Researcher: The target is an HTH HARE-type domain-containing protein from Actinomycetes, possibly a single domain of it: MAERRRPGAVRDSILRAYDAQKKGSELTVAEIRDAVSADLGEDVPSSSVRSYLNINTPDKFIRTARGTYRLVRR

The starting binder is a nanobody: QVQLVESGGGLVQPGGSLRLSCAASGFTIDDYVMIWVRQAPGKGPEWIAYIVGKIPGIRDDSTKGRFTISRDNAKNTLYLQMTSLKPEDTALYYCARFNPGRGRIDYRGPGTQVTVSS

This is the structural model for those sequences.
């Protein structure tokens, strides 16, 4: 199983997805998962994306609706 | 029937620009993850760009800042705008439909050749 990717690869890919958007953009777990999977060229389960987002809410993300997150930027 | 047909390749001098097109039929490109891949002779395929909804991305650092992926949903067509072309960009370029749930390409086109030479 190819679940042993580089440490932080999913995190970095999620952050790249937000970097492609305007400040304050809201992305759904589904949008992020598809972008991350394309970015890494592999199946990245939505659970991996959801876990990262939830663990880092509210520190790095704000949940703006069910399954929708905004990145906290200064 | 799903079809992807690329066009816009050719011979260009270093520093030149090209816009590649990928006309899709049999499905709506806005509903899927679309990618551009290039392959030079004797080398493995290189995933260079993807687009997911409103989220574009460049996977290949050597083309970052020079290549831009986009699409026109009304024409069901994917684009790759290439600028500041270098001899190392010489390759067969093809578009593909990526399946994120399986982590692999579902369909690809036959490709369009880009040759960058003096």
């Amino acid at each position: 199983m190819a679940e042993r990717r580089r440490p932080g690869a999913v995190r970095d890919s999620i952050l790249r997805a937000y970097d492609a958007q305007k400040k304050g953009s809201e992305l759904t777990v589904a949008e992020i998962r598809d972008a991350v999977s394309a970015d890494l060229g592999e199946d990245v389960p939505s659970s991996s994306v959801r876990s990262y987002l939830n663990i880092n809410t509210p520190d790095k993300f704000i949940r703006t609706a069910r399954g929708t997150y905004r990145l906290v930027r200064r | 029937q799903v079809q992807l047909v690329e066009s816009g390749g050719g011979l260009v001098q270093p520093g030149g620009s090209l816009r590649l097109s990928c006309a899709a039929s049999g499905f709506t490109i806005d509903d899927y993850v679309m990618i551009w891949v290039r392959q030079a002779p004797g080398k493995g395929p290189e995933w260079i760009a993807y687009i997911v909804g409103k989220i574009p991305g460049i996977r290949d650092d050597s083309t970052k800042g020079r290549f831009t992926i986009s699409r026109d949903n009304a024409k069901n067509t994917l684009y790759l705008q290439m600028t500041s072309l270098k001899p190392e960009d010489t390759a067969l370029y093809y578009c593909a439909r990526f399946n994120p749930g399986r982590g692999r390409i579902d369909y690809r086109g036959p490709g369009t050749q880009v040759t960058v030479s003096s």

How does it sit?

Modeller: Every structure and binding outcome here is computed rather than measured. Numbering runs sequentially along each chain, without an antibody scheme.

In the binder's CDR2, Ile55 nestles among target Ala17, Leu27, Glu31 and Ala35, and Val52 meets target Asp34 and Ala35. Binder Tyr50 covers target Ala35, Ala38 and Asp39, hydrogen-bonding to that aspartate, whose backbone also bonds to binder Arg59. The backbone of binder Lys54 bonds to target Gln21.

In CDR3, Phe98 lies against target Ser37, Ala38 and Gly41, and Pro100 against target Asp34. Framework Trp47 also meets target Ala38 and Gly41.

Researcher: As a first step, does p.Ile55Leu + p.Phe98Tyr push the binder's predicted affinity up or down?

Modeller: Far down. The variant cannot be placed reliably, so its new contacts are unknown. Both substitutions are conservative, which suggests a close fit at one or both positions.

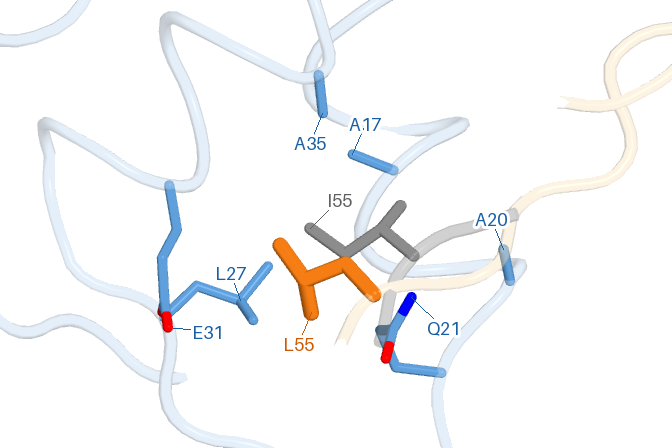
Binder p.Ile55Leu near target Ala17, Leu27, Glu31 and Ala35, with the old side chain gray, the new one orange and target residues blue. Dashes in these pictures mark polar contacts in a single prediction; the description keeps to bonds found in a majority of the models.

Researcher: Report the expected outcome of p.Pro56Trp + p.Phe98Tyr relative to the start.

Modeller: Likely impaired, with no dependable placement. Binder Pro56 only grazes target Ala20. Tryptophan adds bulk there, while tyrosine adds a hydroxyl to an already engaged ring, and either could be responsible.

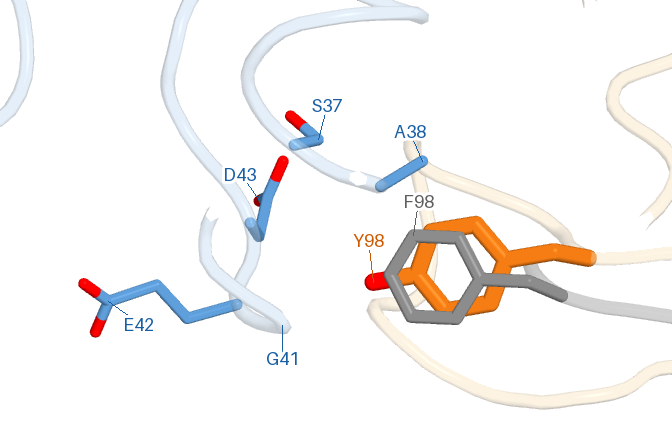
Binder p.Phe98Tyr near target Ser37, Ala38 and Gly41.

Researcher: How does p.Tyr50Phe + p.Arg59Ile look for binding?

Modeller: Very promising: predicted binding improves greatly, and this becomes the working design. Binder Phe50 still covers target Ala35, Ala38 and Asp39, while Ile59 just brushes the latter two. Both positions give up their hydrogen bonds to target Asp39. Perhaps those bonds do not repay the cost of stripping water from polar groups, though I cannot divide the credit.

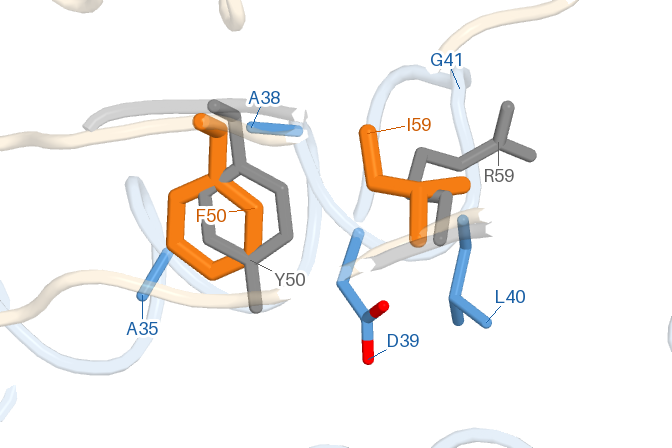
Binder p.Tyr50Phe + p.Arg59Ile near target Ala35, Ala38 and Asp39.

Researcher: Is the p.Phe98Tyr + p.Pro100Asn variant predicted to bind less or more avidly than the working design?

Modeller: Far less avidly, and its position is uncertain. Besides adding the hydroxyl, it replaces the rigid proline against target Asp34 with a flexible polar residue, which may loosen CDR3.

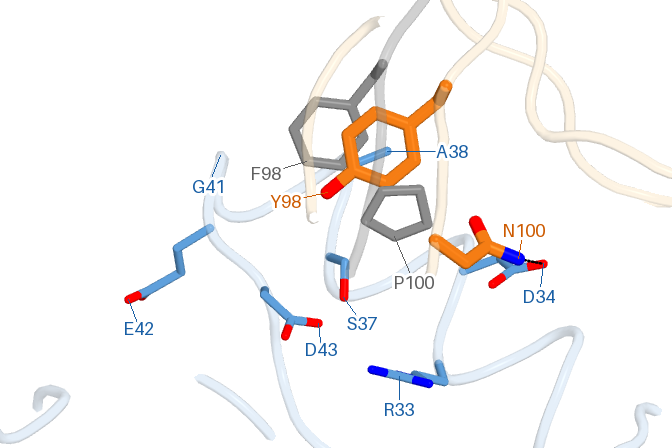
Binder p.Phe98Tyr + p.Pro100Asn near target Asp34, Ser37, Ala38 and Gly41.

Researcher: I'd welcome your opinion on whether p.Asp31Ser + p.Pro56Ala moves modelled affinity up or down.

Modeller: Up, and both substitutions join the working design. Binder position 31 has no consistent target contact before or after. Binder Pro56, by now resting against target Ala20, gives way to an alanine that only skims it, and binder Ile59 settles onto target Asp39. CDR2 may relax, or losing a negative charge may suit this acidic site, but the contacts don't settle it.

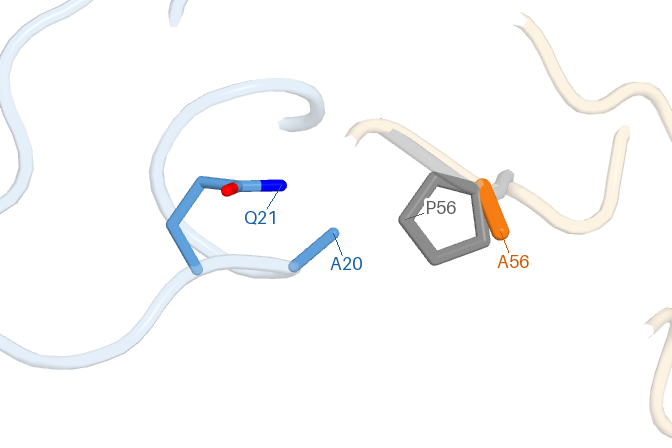
Binder p.Pro56Ala near target Ala20 and Gln21.

Researcher: Give the expected outcome of p.Val33Tyr + p.Ile55Arg against the updated working design.

Modeller: Likely much impaired, with no trustworthy arrangement. Tyrosine may crowd target Asp34, which binder Val33 touches, and arginine brings charge into the largely nonpolar surroundings of binder Ile55, despite target Glu31 nearby.

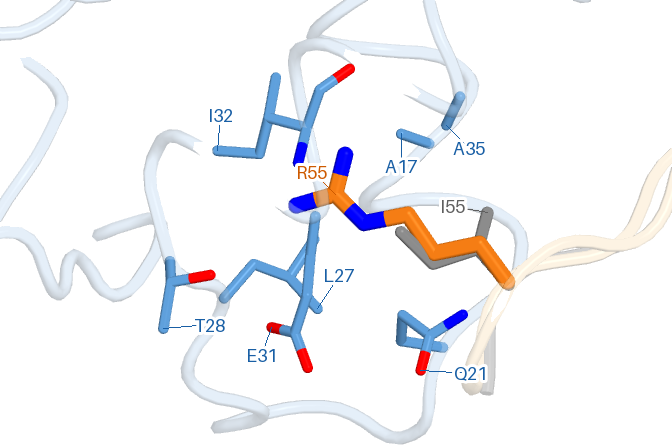
Binder p.Ile55Arg, laid onto the earlier design's pose, near target Ala17, Leu27, Glu31 and Ala35.

Researcher: How does p.Phe50Tyr + p.Ile55Gly look?

Modeller: Poor; predicted binding deteriorates sharply, and the new contacts are unresolved. Binder position 50 regains its hydroxyl, while glycine removes the side chain that reaches target Ala17 and Leu27, probably leaving a gap.

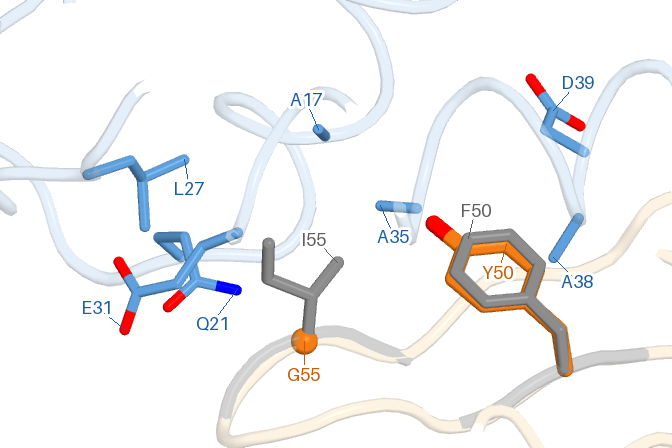
Binder p.Phe50Tyr + p.Ile55Gly, laid onto the earlier design's pose, near target Ala17, Leu27, Ala35 and Asp39.

Researcher: May I ask whether p.Val33Ala + p.Arg102Ser is expected to bind less or more avidly?

Modeller: About equally avidly, so the working design stays. Binder Ala33 loses valine's contact with target Asp34, and Ser102, like the arginine, hardly reaches target Asp43. Neither original side chain seems essential.

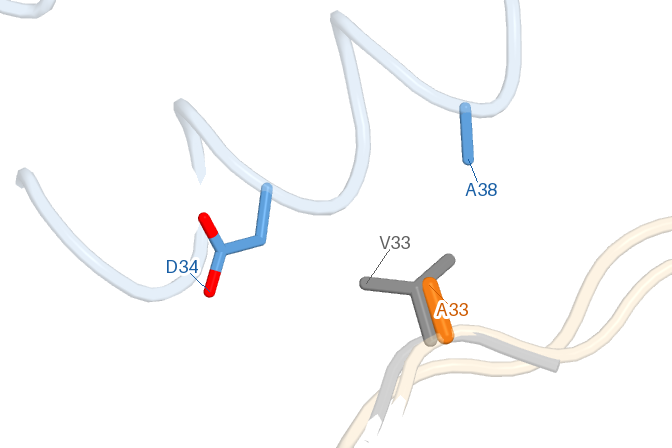
Binder p.Val33Ala near target Asp34 and Ala38.

Researcher: Does p.Ile59Arg + p.Pro100Phe send computed affinity up or down?

Modeller: Steeply down, without a reliable complex to inspect. In the working design, Pro100 sits against target Arg33 and Asp34, where a phenyl ring may not fit. Restoring arginine beside target Asp39 could also contribute.

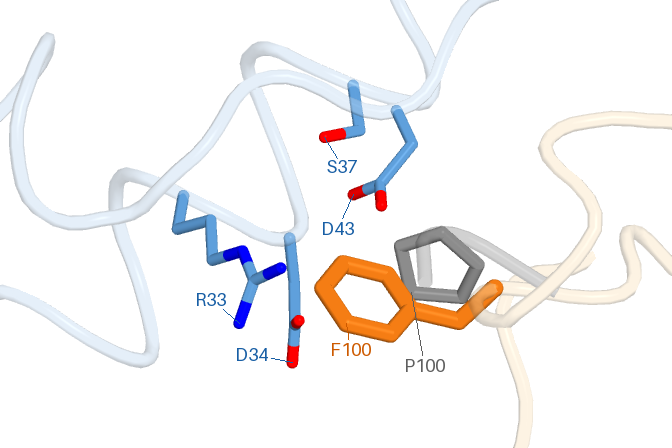
Binder p.Pro100Phe near target Arg33 and Asp34.

Researcher: Report the expected binding of p.Ile59Arg + p.Phe98Trp relative to the working design.

Modeller: Likely much impaired. Binder Arg59 keeps the contact with target Asp39 and hydrogen-bonds to the backbone there and at Ala38. Binder Trp98 retains phenylalanine's partners and adds target Glu42. Binder Trp47 gains target Ala38, but binder Pro100 loses target Asp34. The larger ring may displace CDR3, or burying arginine may be costly. Added contacts need not mean a better design.

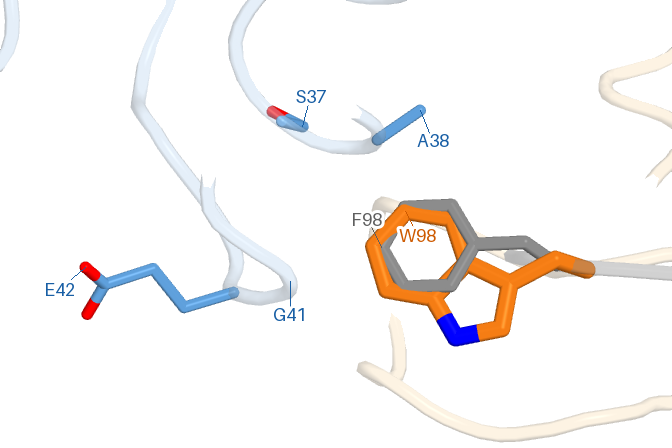
Binder p.Phe98Trp near target Ser37, Ala38, Gly41 and Glu42.

Researcher: How does binding look with p.Ile55Asn + p.Pro100Arg?

Modeller: Poor; it is predicted to fall a long way, with no clear docking. Asparagine puts a polar amide where isoleucine meets target Leu27, and the new arginine may be repelled by target Arg33.

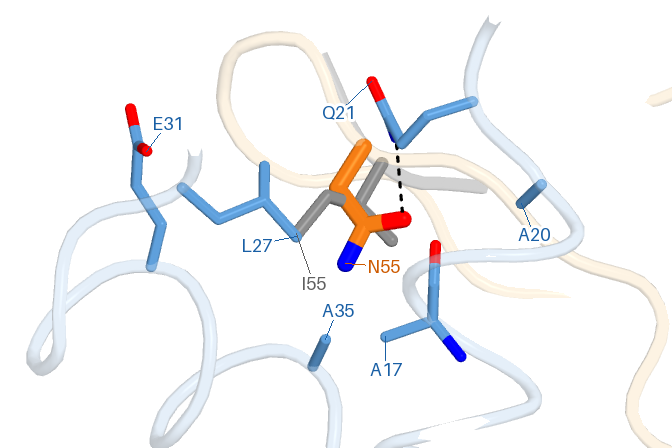
Binder p.Ile55Asn near target Ala17, Leu27, Glu31 and Ala35.

Researcher: Should we expect p.Phe50Ile + p.Ile55Trp to bind less or more avidly?

Modeller: Much less avidly, and the placement is unsure. Both residues remain hydrophobic, so shape probably matters: the flat ring over target Ala35 and Ala38 is gone, and tryptophan may overfill the space by target Leu27.

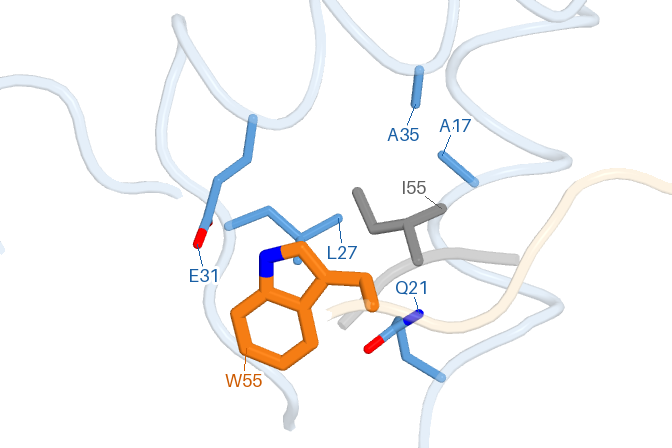
Binder p.Ile55Trp, laid onto the earlier design's pose, near target Ala17, Leu27 and Ala35.

Researcher: Which way does p.Phe98Arg + p.Gly103Gln push predicted affinity?

Modeller: Far down, leaving no credible geometry. A flexible, charged chain replaces the ring against target Ala38 and Gly41. Binder Gly103 skirts the target loop from Gly41 to Asp43, where glutamine might lack room.

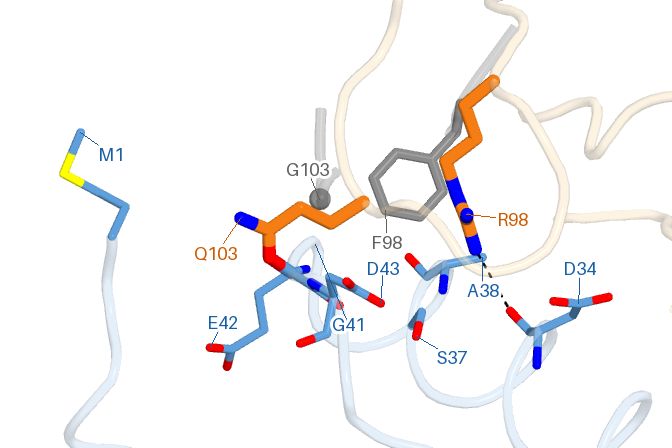
Binder p.Phe98Arg + p.Gly103Gln near target Ala38, Gly41, Glu42 and Asp43.

Researcher: State the expected outcome of p.Phe98Tyr + p.Pro100Met.

Modeller: Likely much impaired relative to the working design, with contacts undetermined. Methionine removes proline's backbone constraint beside target Arg33 and Asp34. Every step with binder Tyr98 so far fares worse, which casts suspicion on the hydroxyl, although it never appears alone.

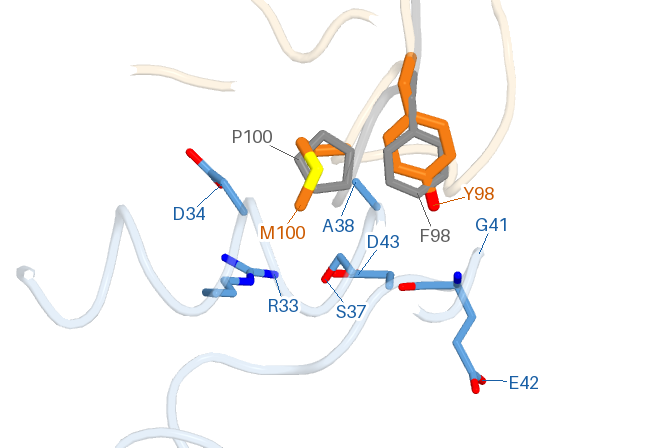
Binder p.Phe98Tyr + p.Pro100Met near target Arg33, Asp34, Ser37 and Ala38.

Researcher: How does p.Val52Trp + p.Lys54Leu look for binding?

Modeller: Poor; modelled binding drops heavily, and no firm orientation emerges. Tryptophan may be too big for valine's place against target Asp34 and Ala35. In the working design, Lys54 also touches target Leu27 and hydrogen-bonds to the backbone of target Glu26, a bond leucine's side chain cannot make.

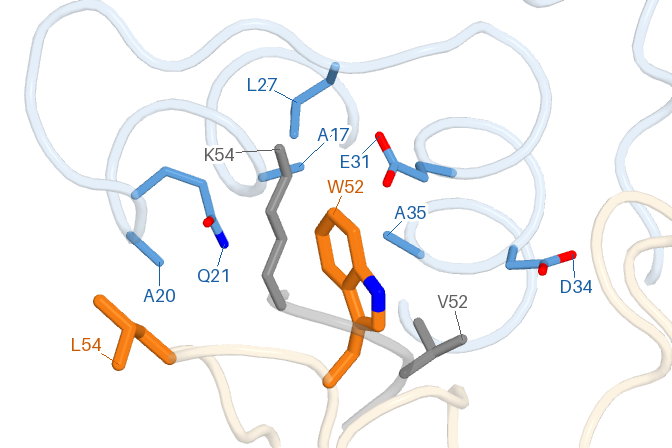
Binder p.Val52Trp + p.Lys54Leu near target Gln21, Leu27, Asp34 and Ala35.

Researcher: Is p.Phe50His + p.Ile55Val predicted to bind less or more avidly?

Modeller: Far less avidly, with the interface undefined. Histidine offers target Ala35 and Ala38 a smaller, more polar ring, and valine has less reach toward target Ala17 and Leu27. Both plausibly reduce nonpolar contact.

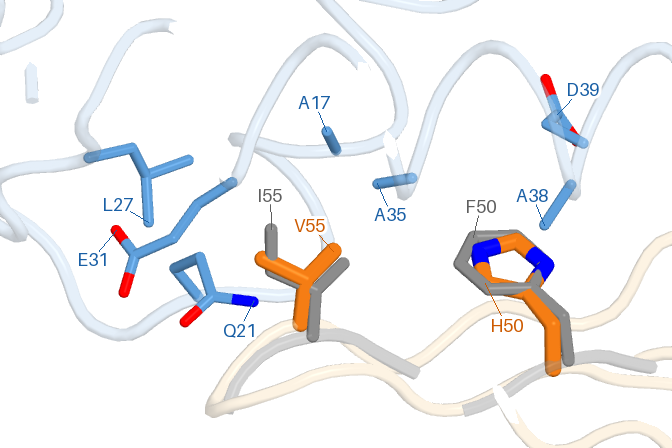
Binder p.Phe50His + p.Ile55Val near target Ala17, Leu27, Ala35 and Ala38.

Researcher: Does p.Phe50Lys + p.Gly101Leu take expected affinity up or down?

Modeller: Sharply down, with no convincing placement. Lysine could in principle pair with target Asp39, but it sacrifices the ring over the neighbouring alanines. Binder Gly101 lightly touches target Arg33 and Asp43, where leucine might clash or strain the loop.

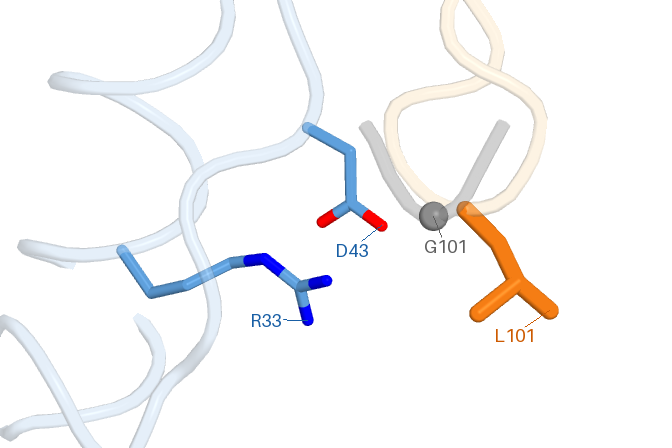
Binder p.Gly101Leu, laid onto the earlier design's pose, near target Arg33 and Asp43.

Researcher: Which design comes out best overall?

Modeller: The one carrying p.Asp31Ser + p.Tyr50Phe + p.Pro56Ala + p.Arg59Ile. Its interface is confidently modelled, and its predicted binding is far better than the start's. Its sequence is: QVQLVESGGGLVQPGGSLRLSCAASGFTIDSYVMIWVRQAPGKGPEWIAFIVGKIAGIIDDSTKGRFTISRDNAKNTLYLQMTSLKPEDTALYYCARFNPGRGRIDYRGPGTQVTVSS

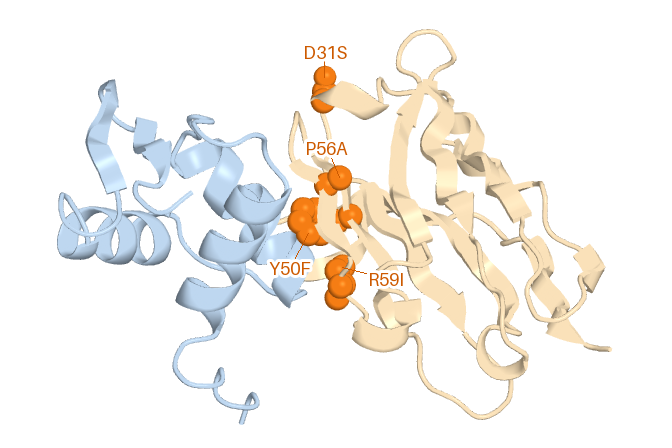
The whole final complex, with the target pale blue, the binder pale orange and side chains that differ from the start as orange spheres.

Researcher: What does this target want from a binder?

Modeller: The predictions favor closely fitting nonpolar side chains over the target's helical alanines, even with acidic residues all around. Binder Phe50 and Phe98 supply plain aromatic rings around target Ala38, and binder Ile55 supplies a branched chain by target Ala17, Leu27 and Ala35. Compact Val52 and Pro100 on the binder meet target Asp34, Ile59 rests on target Asp39, and Lys54 hydrogen-bonds to target Gln21 and Glu26. Smaller residues appear acceptable at binder positions 31, 33, 56 and 102.

The predictions disfavor variants that reshape binder Ile55, replace Pro100, put polar or charged groups at 50 or 98, restore Arg59, or add bulk at 33, 52, 56, 98, 101 or 103. Because the substitutions come in pairs, each single-position preference is an inference. Overall, they favor preserving a snug nonpolar fit over adding hydrogen bonds or size.